A binder for the DUF6129 domain-containing protein from Betaproteobacteria has a mixed surface to cover. The site puts acidic and basic side chains close to nonpolar ones, and much of it is loop, where backbone groups need hydrogen bonds from either water or a partner. Any polar group the binder shields from water needs something in return.

The target sequence is: MTPERLAEVVAAVMRQESISALRGGFPDMIFTECSENDISPRLTPVAETPQALIYLITGVSGHCLEATSDMAVANGVIIASRDEDD

The starting design, an 83-residue minibinder, is: SSAFLRKFRRTVRALLSRMSRREIARRARARGISVEEAREERGDIILYAIGFLAGLPDLEAAERAYPEEMRELHARAERFLNN

Co-folded model of the target and the binder:
Amino acid sequence: MTPERLAEVVAAVMRQESISALRGGFPDMIFTECSENDISPRLTPVAETPQALIYLITGVSGHCLEATSDMAVANGVIIASRDEDD
Amino acid sequence: SSAFLRKFRRTVRALLSRMSRREIARRARARGISVEEAREERGDIILYAIGFLAGLPDLEAAERAYPEEMRELHARAERFLNN
């Protein structure tokens, strides 16, 4: 993934586009959604928005995905919604 | 393997449901581990589950393609939820 592609994805997340819209706009990328509490505290987000933390992932669609800090190998993102205490 | 898939779906759904920081802390206390350790363990299982499920919308196909990986994911998730 290029920095330009990542910036486009971050902008779409800032606009609060749905996961379906993200998959439609970036059909060659993997998108998944979870809570920030679902993500290991060892991982560092590549970007933050008011609503979500964004993590880079790499892997083969339909098998193993791994978190990565290397944008060049990344082919997807996790969008982790910020948790509000209950 | 209809029975397994029903159990798998239920277990993974429970793992992926939003879990508050208070609930994570309660589970950590019950197991005698730190909150950070519980969050790390859960996060590792969830990342594996998310990656596995993101490309396989059909769980029967997933069971045929990666039967051992599905069983291991289920076992890890079940151990976390029940301990």

All structures and binding outcomes here are computed predictions, not measurements. Each variant is made from the baseline, the best design so far, and compared with it. Mutations always refer to the binder, which initially meets the target mostly through its third helix.

The first variant, I46S, ranks lower than the start. Ile46, in helix 3, rests against the target's Asp38, and with serine there the calculation cannot place the binder reliably. A small polar side chain probably leaves too little surface for packing.

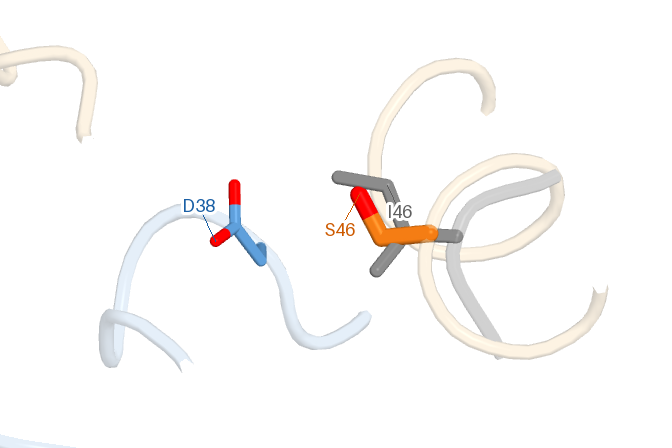
I46S beside target Asp38, with the old side chain in gray, the new one in orange and the target residue in blue. Only one of the repeated predictions is pictured each time, with dashes for its possible hydrogen bonds; the discussion ignores those that don't recur across predictions.

R42E is disfavored by the calculation. The binder's Arg42, in helix 3, forms a salt bridge with target Asp38 and a hydrogen bond to the backbone of target Asn37. Glutamate would set one negative charge against another, and the variant has no dependable pose.

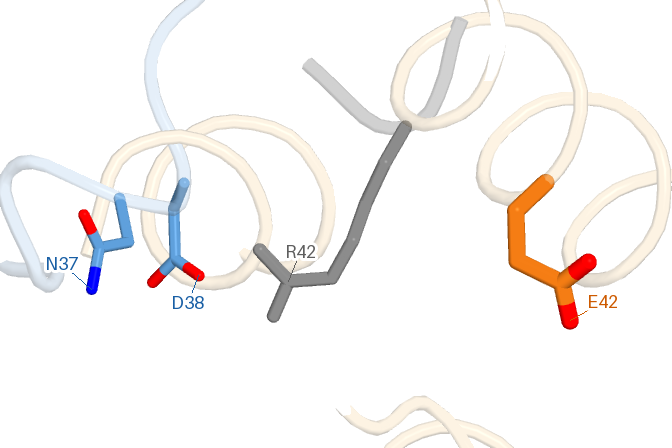
R42E laid onto the baseline's pose, with target Asn37 and Asp38.

R42D, a shorter acid at the same position, also ranks lower and leaves the binder's placement uncertain. Since neither acid replaces arginine, the positive charge facing target Asp38 is likely what matters, perhaps along with arginine's reach.

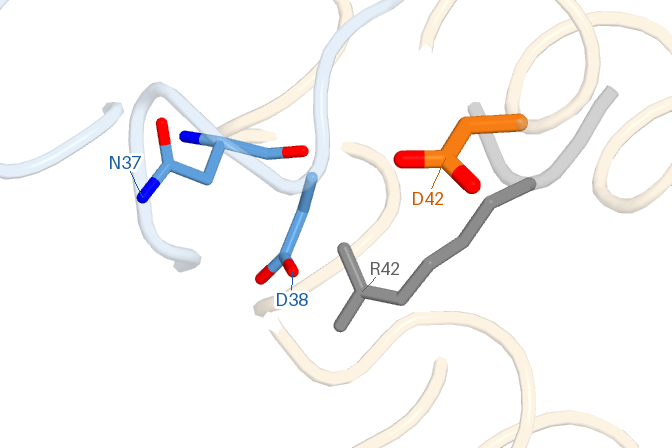
R42D superposed on the baseline's pose, near target Asn37 and Asp38.

Combining A54I with Y66L leaves the ranking essentially unchanged, and neither is kept. In helix 3, Ala54 only grazes target Ile30 and Leu65, whereas isoleucine packs against both and against Thr32. Meanwhile, the binder's loop residue 66 loses its steady contact with target His63, and Ile50 loses target Cys34. Gains and losses may cancel.

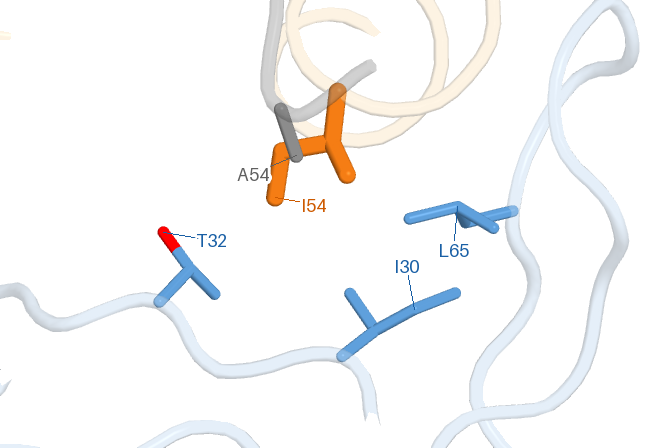
A54I with target Ile30, Thr32 and Leu65.

The pair E36R and Y48F, both in helix 3, ranks far higher and becomes the baseline. The binder's Glu36 hardly reaches target Pro41, but arginine lies against it. Tyr48 brushes target Cys64, while phenylalanine makes no lasting contact, and Ile50 slips off target Cys34. Better packing on the proline ring could explain the gain, though neither mutation is tested alone.

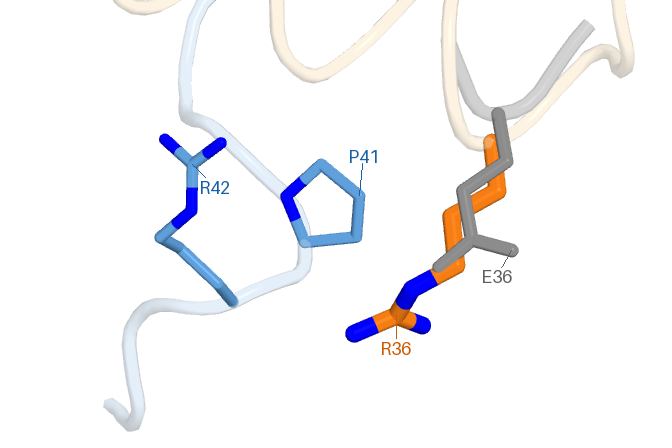
E36R with target Pro41 and Arg42.

G43A with F52L is strongly disfavored. In helix 3, Gly43 sits lightly against target Asp38 and Ser40, and alanine presses on target Ile39 and Ser40. Further along, Phe52's backbone hydrogen bond with target His63 gives way to leucine's faint contact with Gly62 and His63. Other contacts shift too: the binder's Tyr66 moves from His63 to Gly62, Arg18 meets target Ser35, and the Ala54 backbone bonds to target Ser61. The binder seems to reseat itself, and either mutation could be responsible.

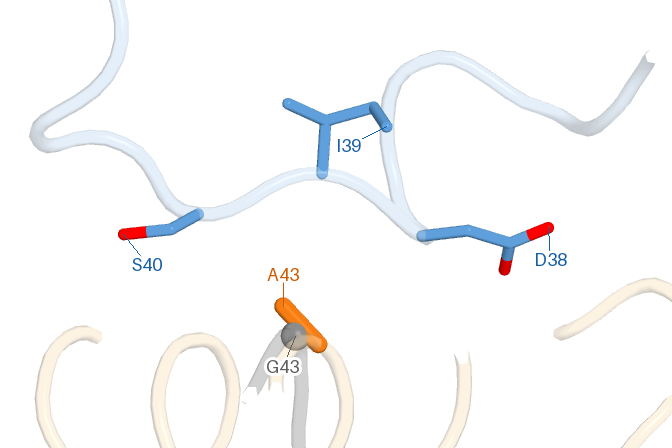
G43A with target Asp38, Ile39 and Ser40.

Y66L on its own ranks higher and is carried forward. Leucine keeps the loop's contact with target His63, while helix 3 gains packing: Leu47 on target Ala67, Phe48 on Cys64 and Ile50 on Cys34. The smaller side chain may let the helix settle closer. Its earlier, neutral appearance came with A54I and on a different baseline, so context seems to matter.

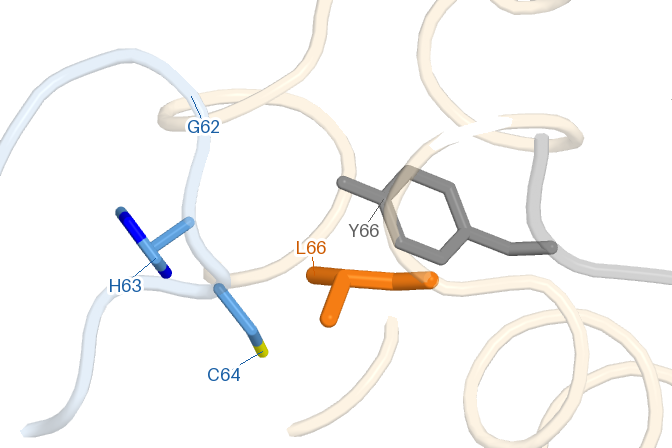
Y66L with target Gly62, His63 and Cys64.

M19L ranks far lower. Met19, in a binder loop, only skims target Asn37, and leucine holds no steady contact. Nearby, the binder's Arg21 loses its salt bridge with target Glu36 and its hydrogen bond to Asn37, and Ile50 parts from target Ile78. Branched leucine may fit this loop less well than flexible methionine and displace its neighbors.

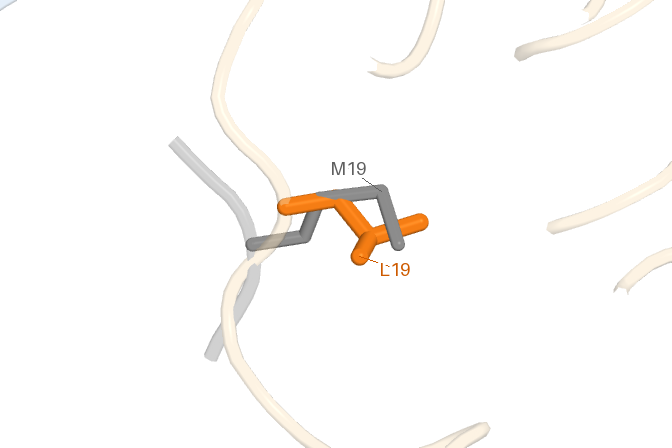
M19L, with no target residue near enough to draw.

With I50K, the design ranks about level with the baseline, which stays. Ile50, in helix 3, covers Thr32, Cys34 and Ile78 on the target's strands, whereas lysine hydrogen-bonds to the backbone of target Glu33. The binder also loses Leu47's packing on target Ala67 and the backbone bonds from Gly51 and Gly55 to target Leu65 and Gly62. The new bond may compensate, but the contacts do not fully explain the tie.

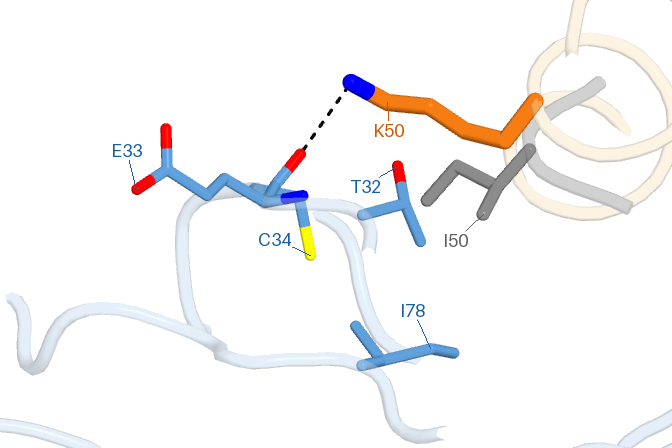
I50K with target Thr32, Glu33, Cys34 and Ile78.

The calculation strongly disfavors D44I. Asp44, in helix 3, forms a salt bridge with the target's Arg42. Isoleucine offers that charge no partner, and no convincing complex emerges.

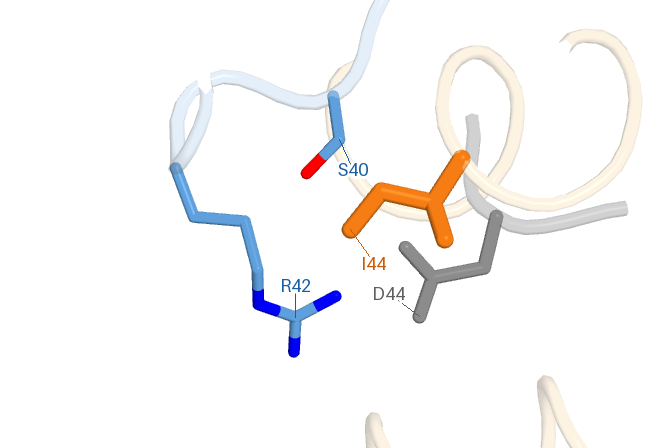
D44I laid onto the baseline's pose, with target Ser40 and Arg42.

D44G ranks far lower as well, again without a reliable pose. Glycine removes the same salt bridge while adding no bulk, so crowding alone is unlikely to explain both results. It may also loosen the helix.

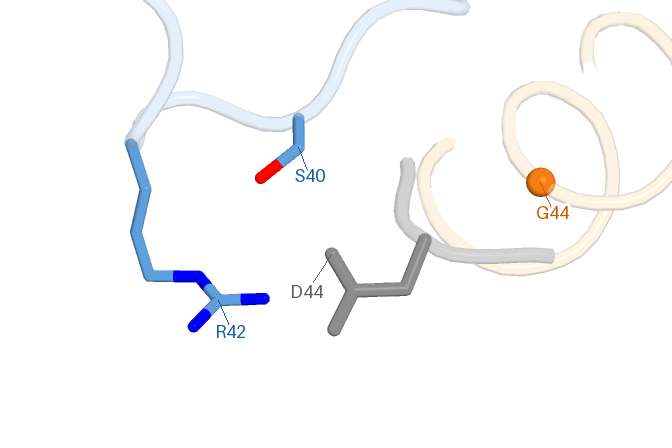
D44G with target Ser40 and Arg42.

R18T is heavily disfavored. Neither arginine nor threonine at this loop position contacts the target consistently, although the binder's Ile50 loses target Ile78. The contacts leave so large a drop unexplained; loop shape or longer-range attraction to the acidic target may be involved.

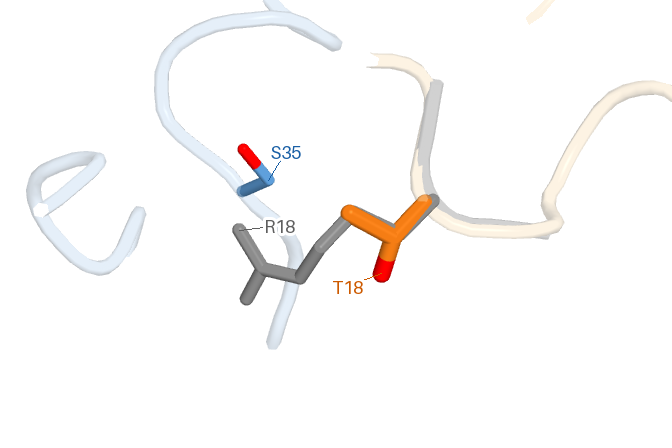
R18T near target Ser35.

Together, G55L and L56G rank far below the baseline. Gly55 ends helix 3 with a backbone hydrogen bond to target Gly62, and Leu56, in the following loop, lies against target Gly62 and His63. After the swap, Leu55 packs against target Ser61 and Gly62 without that bond, and Gly56 makes no stable contact. The binder's Leu66 gains Gly62, but Leu47 loses target Ala67, Ile50 loses Ile78, and Gly51 loses its backbone bond to Leu65. Bulk at position 55 plausibly holds the backbones apart, though removing Leu56 could matter as much.

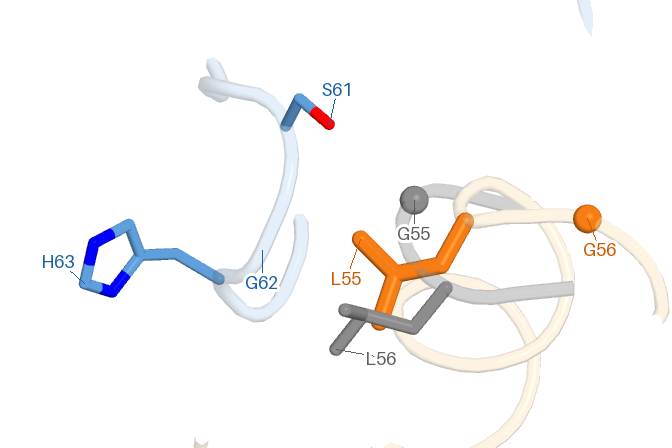
G55L and L56G with target Ser61, Gly62 and His63, the old binder laid onto the new pose.

D44W ranks far lower, and the binder's position is again unresolved. Tryptophan brings a broad ring but cannot form aspartate's salt bridge with target Arg42. Replacements of very different sizes now share an outcome, which points to the missing charge.

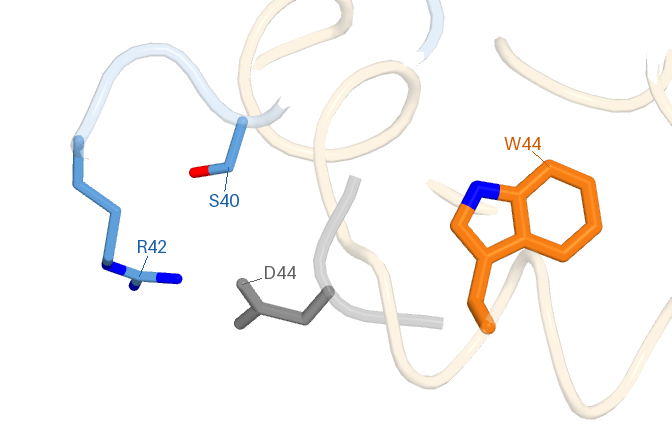
D44W superposed on the baseline's pose, with target Ser40 and Arg42.

The variant carrying R18D and I50Y is strongly disfavored. Position 18 still has no steady partner, while Tyr50 keeps target Thr32 and Cys34 but misses Ile78. Also gone are the binder's hydrogen bonds from Arg21 to target Asn37 and from Gly55 to Gly62, and Leu47's packing on Ala67. R18T makes the loss of arginine a reasonable suspect, but tyrosine's share cannot be separated.

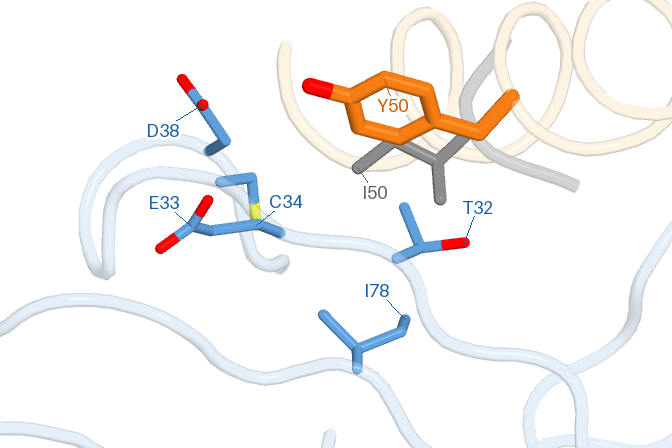
I50Y with target Thr32, Glu33, Cys34, Asp38 and Ile78.

F52L alone is favored and joins the baseline. Phe52 by now packs against target Cys64; leucine only brushes Cys64 and Leu65, while the binder's Leu66 gains contact with Cys64. Removing the ring may make room for Leu66. This casts suspicion on G43A in the earlier pairing, although that variant also still had Tyr66.

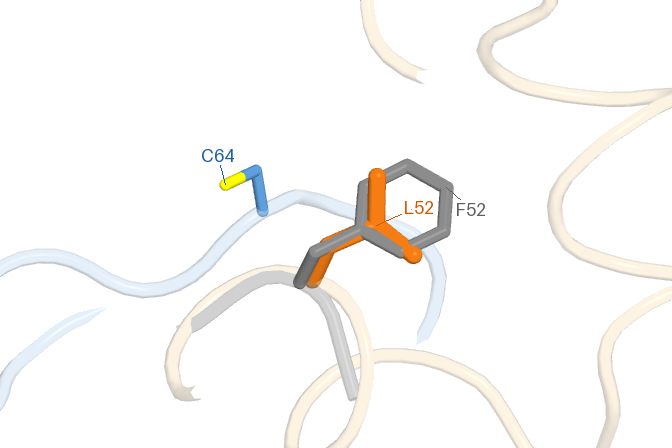
F52L beside target Cys64.

The best design overall carries E36R, Y48F, F52L and Y66L. It ranks far higher than the start, and its interface is predicted with confidence.

Its sequence is: SSAFLRKFRRTVRALLSRMSRREIARRARARGISVREAREERGDIILFAIGLLAGLPDLEAAERALPEEMRELHARAERFLNN

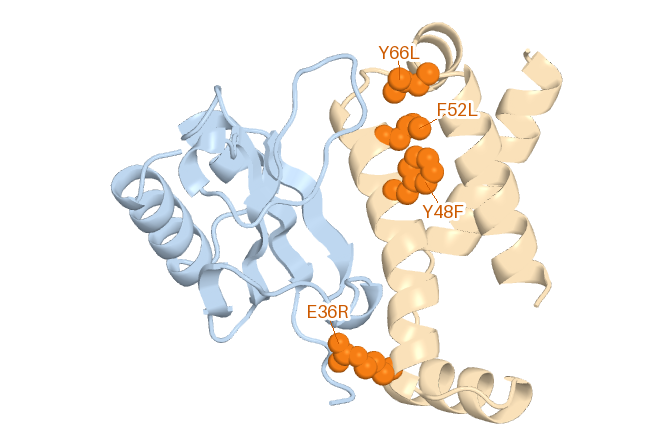
The final complex, with the target in pale blue, the binder in pale orange and side chains that differ from the start as orange spheres.

For this target, the predictions favor a helix with matched charges: arginine at binder position 42 for target Asp38 and the Asn37 backbone, and aspartate at 44 for target Arg42, which the binder's Glu40 also pairs with. Long side chains at 36, 39 and 40 cover target Pro41, and Ile46 rests on Asp38. Outside that helix, they favor keeping Arg18, Met19 and Arg21, which in the final model engage target Asp83, Asn37 and Glu36, respectively.

The rest of the modelled interface relies on close fit. The binder's Leu47, Phe48 and Ile50 supply nonpolar packing, though lysine is tolerated at 50. Glycines at 51 and 55 make backbone hydrogen bonds with the target loop running from Gly62 to Leu65, and leucines at 52, 56 and 66 suit its edges. The calculations argue against acids at binder position 42, uncharged replacements at 44, serine at 46, exchanging Gly55 with Leu56, and assuming that a loop residue with little direct contact is free to change.